The surface that this nanobody covered on its target, an ABM domain-containing protein from Gammaproteobacteria, was built from helices and neighbouring β-strands. The helices presented charged side chains mixed with hydrophobic ones, while the strands offered mostly small or nonpolar residues and backbone groups able to form hydrogen bonds. All structures and effects on binding described here were inferred by computation, and none was measured.

Target sequence: MDFIVVVTFETTPDNHGEARQVLDEYIGSFLSIQPGFIDSRLNEREDRGGYLHFARWRNEADFRAFAEKAKNHPLLPKIRQFDASATFYQAVRHYTGPAVD

Starting nanobody sequence: QVQLQESGGGLVQAGGSLRLSCAASGRTSRIYAMGWFRQAPGKEREFVAAIDFVFGKTYDADSVKGRFAISRDNAKNTVYLQMNSLKPEDTAVYYCAASVQVPELRSAESYDYWGQGTQVTVSS

Computed backbone of the complex, before any changes:
């Protein structure tokens, strides 16, 4: 059963581009290679006021182990500047759309 | 089910210091944020400080900024509130709270579990 972590980030016009670069580096070089990470999507808010990161983990224990490992990561102080908020879910059902040629 | 136990309250003279502790027990693996609130007699409960367990960000009420500091012992799911330069207006019952999310942490409605409170009395 997948453990889902949704994080929202808030940005200003002055830091929106920097936030994207920081998140791309953190996710691409560190988060995405952690044991138990399945995949994620980083989404830009339509008004360019923030981002939403939707991540799937094998289980909550793997996410918690990652969070402990991450606490001293050099990019974490920059990430804190974007007012991150996290919500956690257990996956209950997966729907797949029509196949395409 | 999560139980929160505050400790470290007491009587202290103005200008003094206290350190409050809040230990979480029970099913603590799902706690991702903890905070402190206080309630003086005849007043509404107000936010004091919070810390998230995912990003390590701390939050302080303006009334205590620079005087109080929240910190966390990750290994024990324990948070501390260091209270310096105490004033008589800091007199209140202090409550620990815990959230299974990292929501808006200044709002009491965001917290799922609450302690019974510890009295802090600051005499002039």
């Amino acid at each position: 059963m997948d453990f889902i972590v949704v994080v929202t980030f808030e940005t200003t016009p002055d830091n929106h581009g920097e936030a994207r670069q920081v998140l791309d580096e953190y996710i691409g070089s560190f988060l995405s290679i952690q044991p138990g990470f399945i995949d994620s999507r980083l989404n830009e808010r339509e008004d360019r006021g923030g981002y939403l990161h939707f991540a799937r983990w094998r289980n909550e224990a793997d996410f918690r182990a990652f969070a402990e490992k991450a606490k001293n990561h050099p990019l974490l102080p920059k990430i804190r500047q974007f007012d991150a908020s996290a919500t956690f879910y257990q996956a209950v059902r997966h729907y797949t759309g029509p196949a395409v040629d | 089910q999560v139980q929160l136990q505050e400790s470290g309250g007491g009587l202290v003279q103005a200008g003094g210091s206290l350190r409050l502790s809040c230990a979480a027990s029970g099913r603590t693996s799902r706690i991702y944020a903890m905070g402190w609130f206080r309630q003086a007699p005849g007043k509404e409960r107000e936010f004091v400080a919070a810390i998230d367990f995912v990003f390590g960000k701390t939050y302080d009420a303006d009334s205590v900024k620079g005087r109080f500091a929240i910190s966390r012992d990750n290994a024990k799911n324990t948070v501390y509130l260091q209270m310096n330069s105490l004033k008589p207006e800091d007199t209140a019952v202090y409550y620990c709270a815990a959230s299974v999310q990292v929501p808006e942490l200044r709002s009491a409605e965001s917290y799922d579990y609450w302690g019974q409170g510890t009295q802090v009395t600051v005499s002039s």

Residues are numbered sequentially along each chain, without an antibody numbering scheme. In the starting model, the binder's CDR1 lay against the target's Glu60, Phe63, Arg64 and Phe88. CDR2 reached target residues including Val7, Arg80 and Asp83, and CDR3 ran along the target strand from Ser85 to Phe88. A script chose the edits, and each trial was compared with the parent sequence, meaning the best design up to that point.

Trial 1 made the edit Gln101Glu in CDR3, and predicted affinity fell sharply. The glutamine had rested against the target's Thr87 and hydrogen-bonded to the backbone of Phe88, whereas the variant could not be placed reliably on the target. Glutamate has nearly the same shape but is charged and lacks the amide's hydrogen-bond donor, and either difference may have been unwelcome beside this strand.

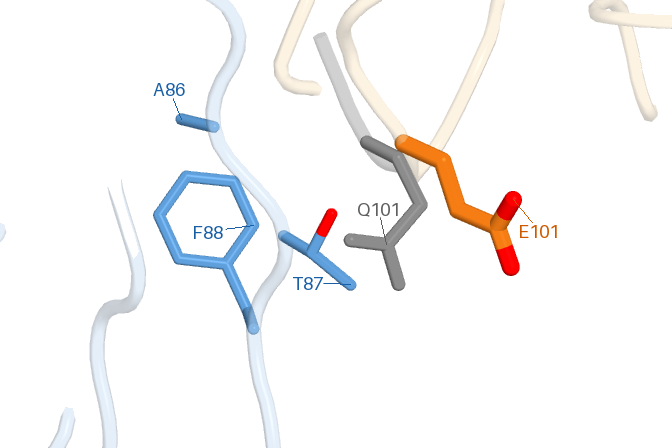
Gln101Glu overlaid on the parent's pose, with the old side chain in gray, the new one in orange, and target residues Ala86, Thr87 and Phe88 in blue. Here and below, any dashes link polar atoms that lie close in one sampled model; the text counts only contacts that most of the models share.

In trial 2, Arg30Ala in CDR1 was expected to reduce affinity greatly. The arginine had formed a salt bridge with the target's Glu60, which a methyl group cannot replace. No dependable binding arrangement emerged for the variant, so the lost charge pair was only a plausible explanation.

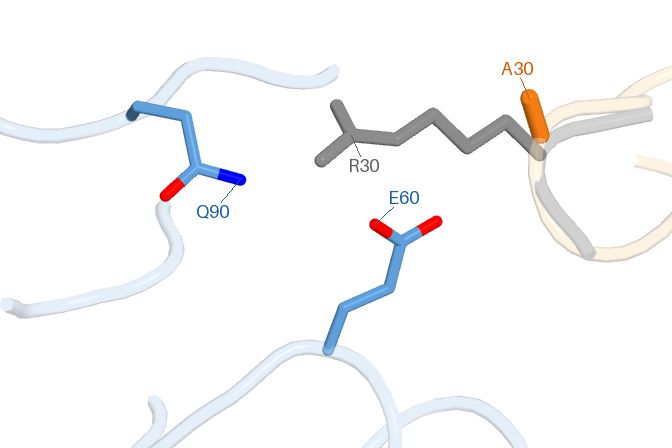
Arg30Ala overlaid on the parent's pose, with target residues Glu60 and Gln90.

Tyr32Asp, also in CDR1, sent computed binding far down in trial 3. The tyrosine had hydrogen-bonded to the target's Glu60 while its ring lay against Phe63 and Phe88. The variant's position on the target was uncertain. Aspartate probably suited neither part of this site, since it removed the aromatic surface and brought a negative charge near an acidic residue.

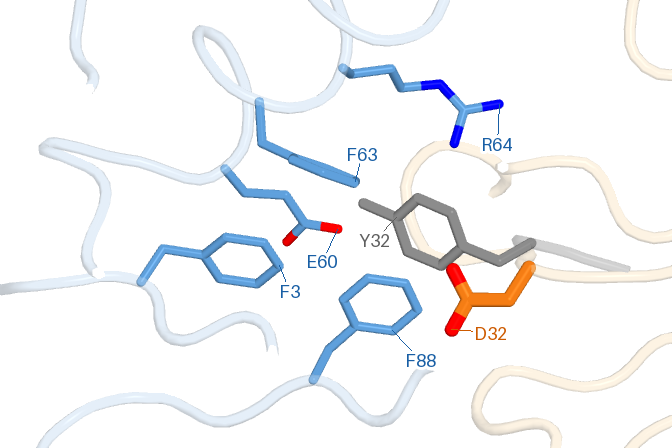
Tyr32Asp superimposed on the parent's pose, with target residues including Glu60, Phe63 and Phe88.

Trial 4 introduced Gly56Lys into CDR2, and the result was far inferior by the score. The glycine had only grazed the target's Arg80, and the lysine variant had no well-defined bound position. A long, positive side chain may have crowded or repelled that arginine, or the loop may have needed the backbone freedom of glycine.

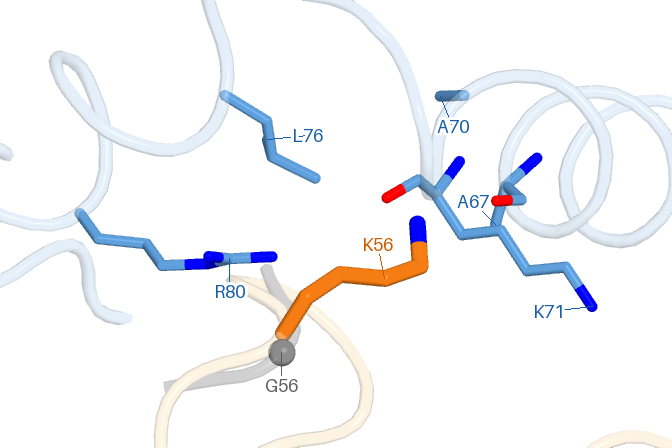
Gly56Lys overlaid on the parent's pose, with target residues including Lys71, Leu76 and Arg80.

With Pro103Arg in CDR3, predicted affinity rose in trial 5. Proline had made only glancing contact with the target's Ser85, whereas arginine packed against it. Over in CDR2, the binder's Phe55 gained contact with the target's Ile79. No salt bridge appeared for the arginine, so the benefit may have come from its long side chain lying against the strand, or from releasing proline's constraint on the backbone. The edit was carried forward into the parent sequence.

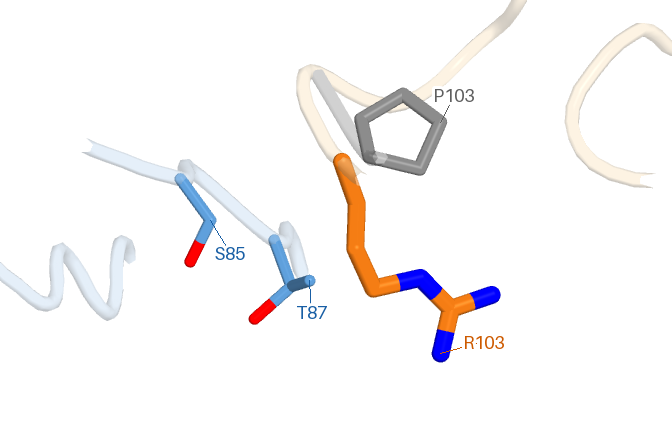
Pro103Arg beside target residues Ser85 and Thr87.

Trial 6 tested Arg30Ser on this new parent, and computed binding went down steeply. The salt bridge to the target's Glu60 gave way to faint contact with Glu60 and Arg64. The changes also spread to the other loops. The binder's Phe55 exchanged the target's Ile79 for Ala86, the binder's Lys57 lost its hydrogen bond to the backbone of target Arg80, and the binder's Val102 gained a backbone hydrogen bond to target Ser85. This suggested that shortening one CDR1 side chain could shift how the whole nanobody sat.

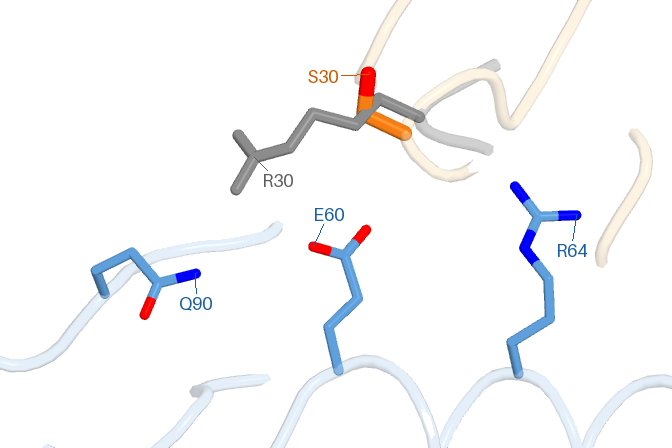
Arg30Ser with target residues Glu60, Arg64 and Gln90.

The CDR3 edit of trial 7, Val102Leu, was expected to hurt binding badly. Valine had nestled against the target's Ala86, with a hydrogen bond joining their backbones, and the leucine variant yielded no trustworthy model of the complex. Leucine is also hydrophobic, but it branches one carbon farther from the backbone. Valine's branching at the β-carbon favors an extended conformation, which may have supported pairing with the target strand.

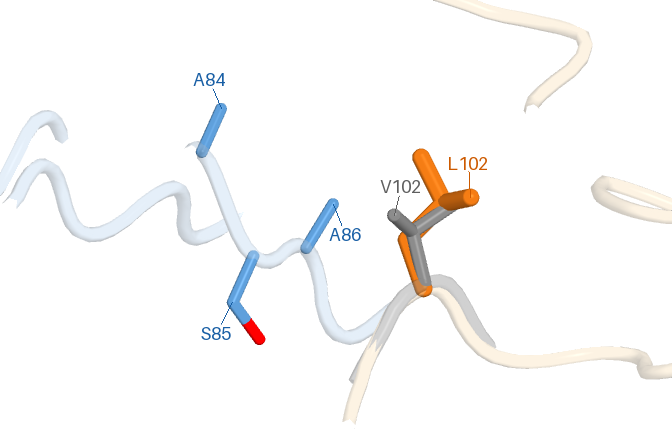
Val102Leu with target residues Ala84, Ser85 and Ala86.

In trial 8, Phe55Leu in CDR2 produced a large fall in predicted affinity. The phenyl ring had sat among the target's Val7, Ile79 and Ala84, while the residue's backbone hydrogen-bonded to target Arg80. With leucine, the binder's placement became unreliable. A smaller, branched side chain probably could not cover this hydrophobic patch as the flat ring had.

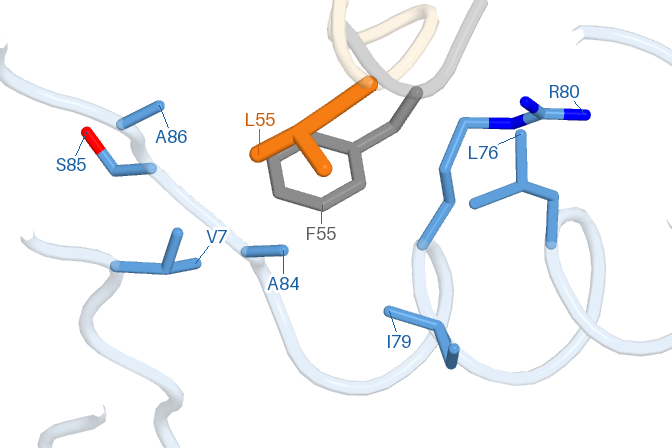
Phe55Leu among target residues including Val7, Ile79, Arg80 and Ala84.

Trial 9 made the edit Tyr32Val, which was inferior by the score. Valine still touched the target's Phe88 but gave up tyrosine's hydrogen bond to Glu60 and its packing against Phe63 and Arg64. The binder's Ile31 also lost its backbone hydrogen bond to target Arg64, and its Val54 came away from target Phe63. A small nonpolar residue seemed able to do only part of the ring's job.

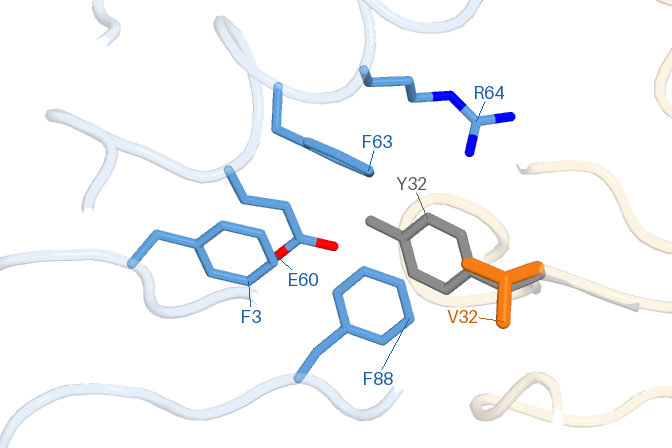
Tyr32Val with target residues Phe3, Glu60, Phe63, Arg64 and Phe88.

Val102His followed in trial 10, and computed binding dropped a long way. Valine's close fit and backbone pairing with the target's Ala86 could not be confirmed for histidine, because the modelled complex was too uncertain. The larger, more polar ring was probably a poor partner for alanine's methyl group.

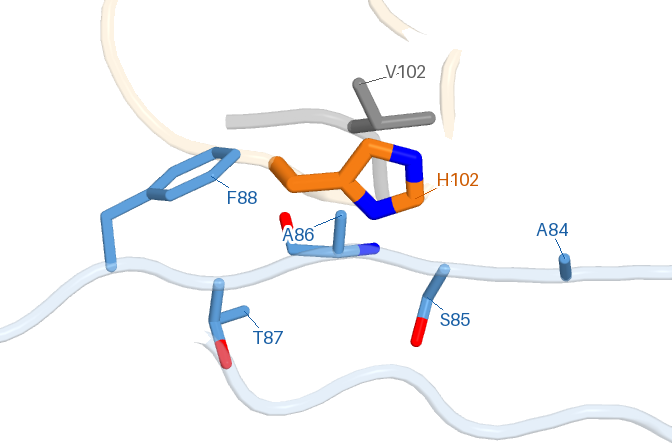
Val102His superimposed on the parent's pose, along target residues Ala84 to Phe88.

Trial 11 applied Tyr32Asp to the parent sequence carrying Arg103, and predicted affinity again fell heavily. Here tyrosine had engaged the target's Glu60, Phe63, Arg64 and Phe88, and the aspartate variant once more lacked a convincing bound position. The change in CDR3 apparently did nothing to make a small acidic residue tolerable in this part of CDR1.

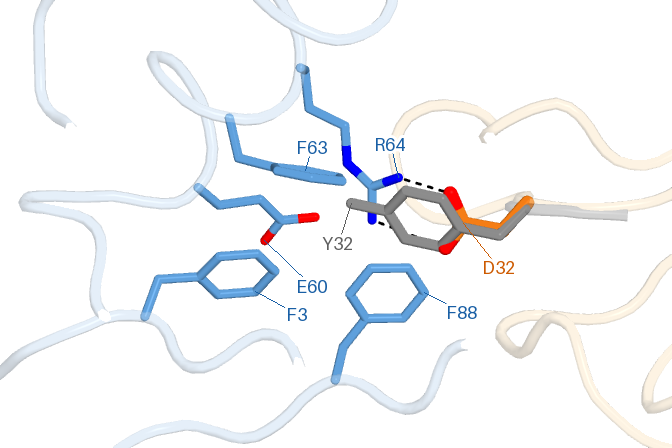
Tyr32Asp beside target residues Phe3, Glu60, Phe63, Arg64 and Phe88.

Phe55Tyr, in trial 12, was expected to reduce affinity substantially. The edit added just a hydroxyl to the ring that had contacted the target's Val7, Ile79 and Ala84, yet the variant could not be positioned with confidence. Burying a hydroxyl without a hydrogen-bond partner is costly, and this patch may have offered neither a partner nor the extra room.

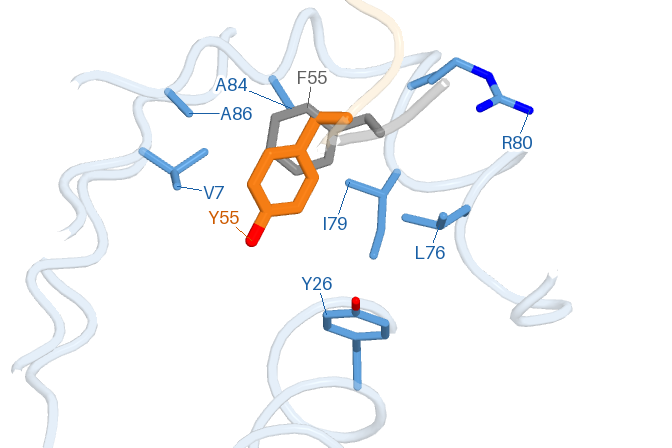
Phe55Tyr with target residues including Val7, Tyr26, Ile79 and Ala84.

Val102Ile, in trial 13, was expected to enhance affinity. Isoleucine kept both the backbone hydrogen bond and the packing with the target's Ala86, so the contacts alone did not explain the gain. One reading is that it preserved valine's β-branching while adding a little nonpolar surface, which would also account for the contrast with its isomer leucine. The edit joined Pro103Arg in the parent sequence.

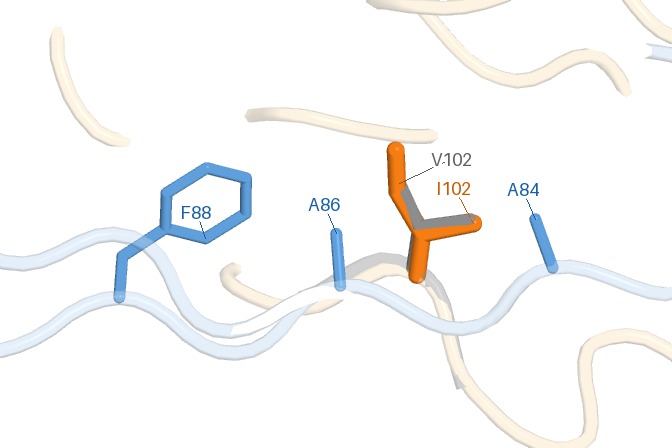
Val102Ile with target residues Ala84, Ala86 and Phe88.

Trial 14 returned to Arg30Ser, which was far inferior to the updated parent by the score. In this parent the arginine only brushed the target's Glu60, Arg64 and Gln90, yet replacing it left no credible model of the complex. Such light contacts did not explain so large a loss. Arginine may have contributed through longer-range attraction or by shaping CDR1, even without a steady salt bridge.

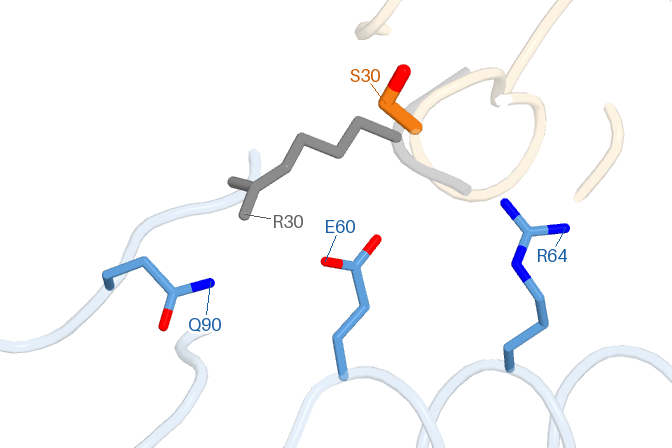
Arg30Ser near target residues Glu60, Arg64 and Gln90.

In trial 15, Glu104Asn in CDR3 left computed binding essentially unchanged. Neither residue made a persistent contact with the target, which was consistent with the negative charge here mattering little. The parent sequence kept its glutamate.

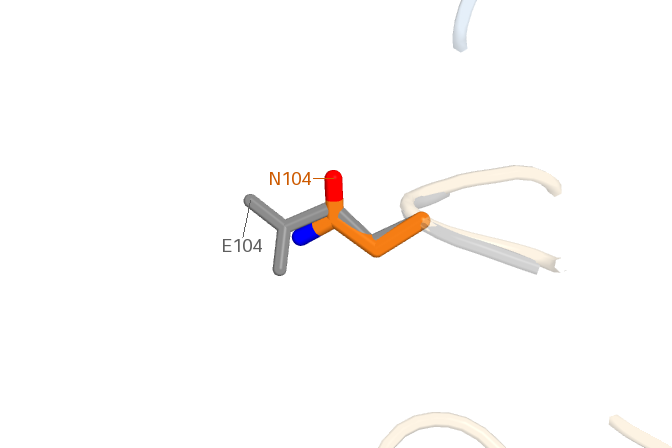
Glu104Asn, with no target residue close enough to be drawn.

Trial 16 brought Phe55Thr and a steep fall in predicted affinity. Threonine is short and partly polar, so it was unlikely to span the target's Val7, Ile79 and Ala84 as phenylalanine had. Its own contacts could not be established, since the variant's binding mode remained unresolved.

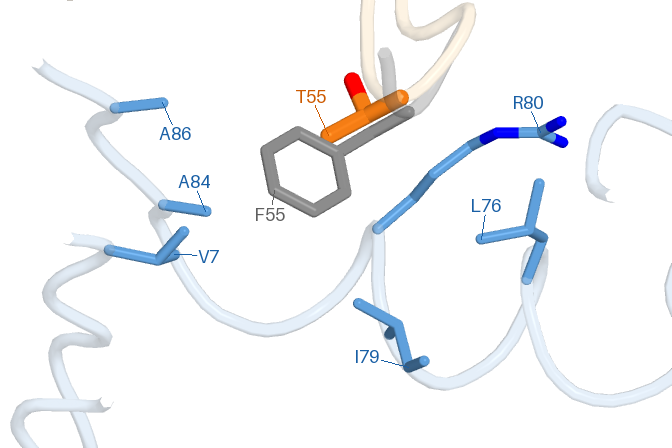
Phe55Thr overlaid on the parent's pose, with target residues including Val7, Ile79 and Ala84.

Ile102Ser was expected to hurt binding severely in trial 17. Isoleucine had packed and paired backbones with the target's Ala86, while the serine variant found no reliable placement. Serine has the same backbone groups, so the result suggested that the pairing needed support from a suitably shaped hydrophobic side chain.

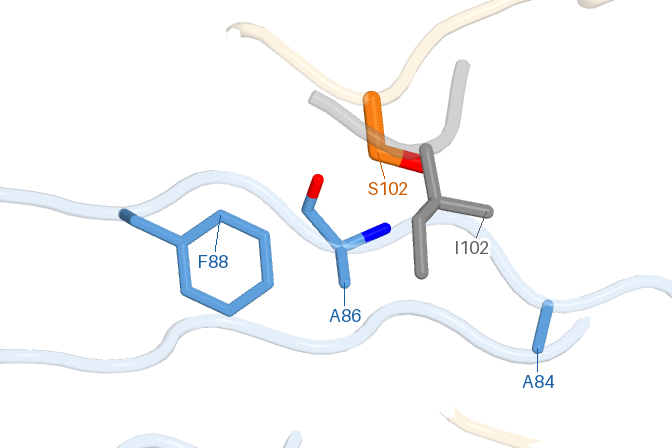
Ile102Ser superimposed on the parent's pose, with target residues Ala84, Ala86 and Phe88.

With Tyr32Thr in trial 18, computed binding went down. Like valine, threonine retained only the contact with the target's Phe88. Elsewhere, the binder's Ile102 gained packing against target Ser85, its Gln101 lost contact with target Thr87, and its framework Arg72 was no longer close to the like-charged target Arg64. Any relief of that repulsion evidently did not make up for the lost contacts.

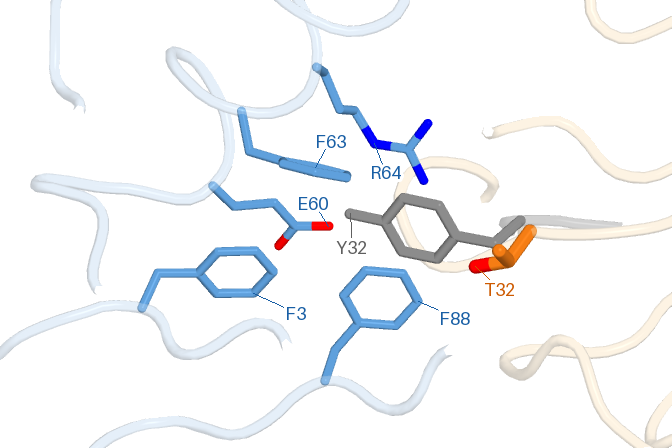
Tyr32Thr with target residues Phe3, Glu60, Phe63, Arg64 and Phe88.

Trial 19 repeated Phe55Tyr, now alongside Ile102, and predicted affinity fell far below that of the parent sequence. Phenylalanine had still rested against the target's Val7, Ile79 and Ala84, and the tyrosine variant again gave an uncertain complex. The same result in two backgrounds strengthened the inference that this patch disfavored the hydroxyl.

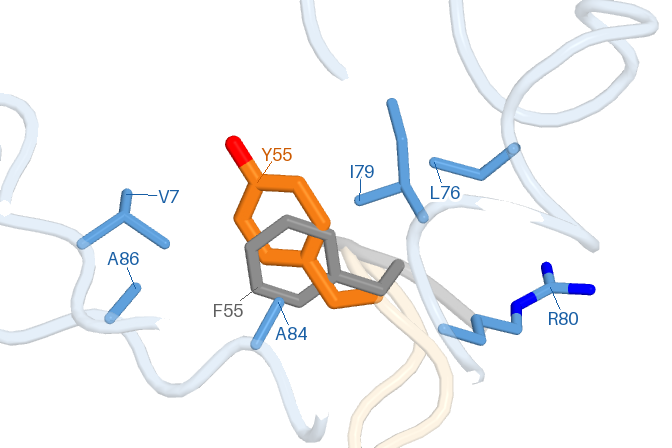
Phe55Tyr among target residues including Val7, Leu76, Ile79 and Ala84.

The best design overall was Val102Ile + Pro103Arg. Its predicted affinity was far above that of the starting nanobody, and its interface was modelled with confidence.

Final nanobody sequence: QVQLQESGGGLVQAGGSLRLSCAASGRTSRIYAMGWFRQAPGKEREFVAAIDFVFGKTYDADSVKGRFAISRDNAKNTVYLQMNSLKPEDTAVYYCAASVQIRELRSAESYDYWGQGTQVTVSS

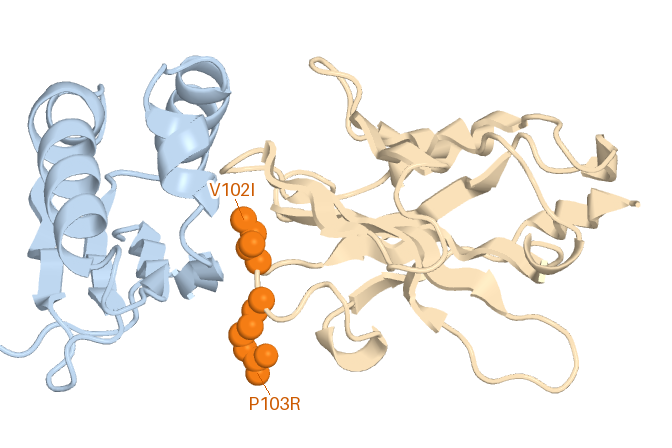
The whole final complex, with the target in pale blue, the binder in pale orange and the side chains changed by Val102Ile + Pro103Arg as orange spheres.

Taken together, the predictions favored a binder with two aromatic anchors and a CDR3 paired with the target strand. At binder position 55 they favored phenylalanine against the target's Val7, Ile79 and Ala84, with leucine, threonine and even tyrosine all very costly. At binder position 32 they favored tyrosine, which combined packing against the target's Phe63, Arg64 and Phe88 with a hydrogen bond to Glu60. Small neutral replacements there reduced predicted affinity, and aspartate reduced it much more. In CDR3, the preference was for a hydrophobic, β-branched residue at 102, isoleucine above valine, facing the target's Ala86, and for arginine over proline at 103, beside the target's Ser85.

The predictions also favored keeping the binder's Arg30, Gly56 and Gln101. They argued against a short side chain at 30, lysine at 56, glutamate at 101, and leucine, histidine or serine at 102, while the one edit at 104 made little difference. The final model also retained backbone hydrogen bonds from the binder's Ser29 and Ile31 to target Arg64, packing of its Val54 against target Phe63, and a salt bridge from its Lys57 to target Asp83, although no trial tested what those positions preferred.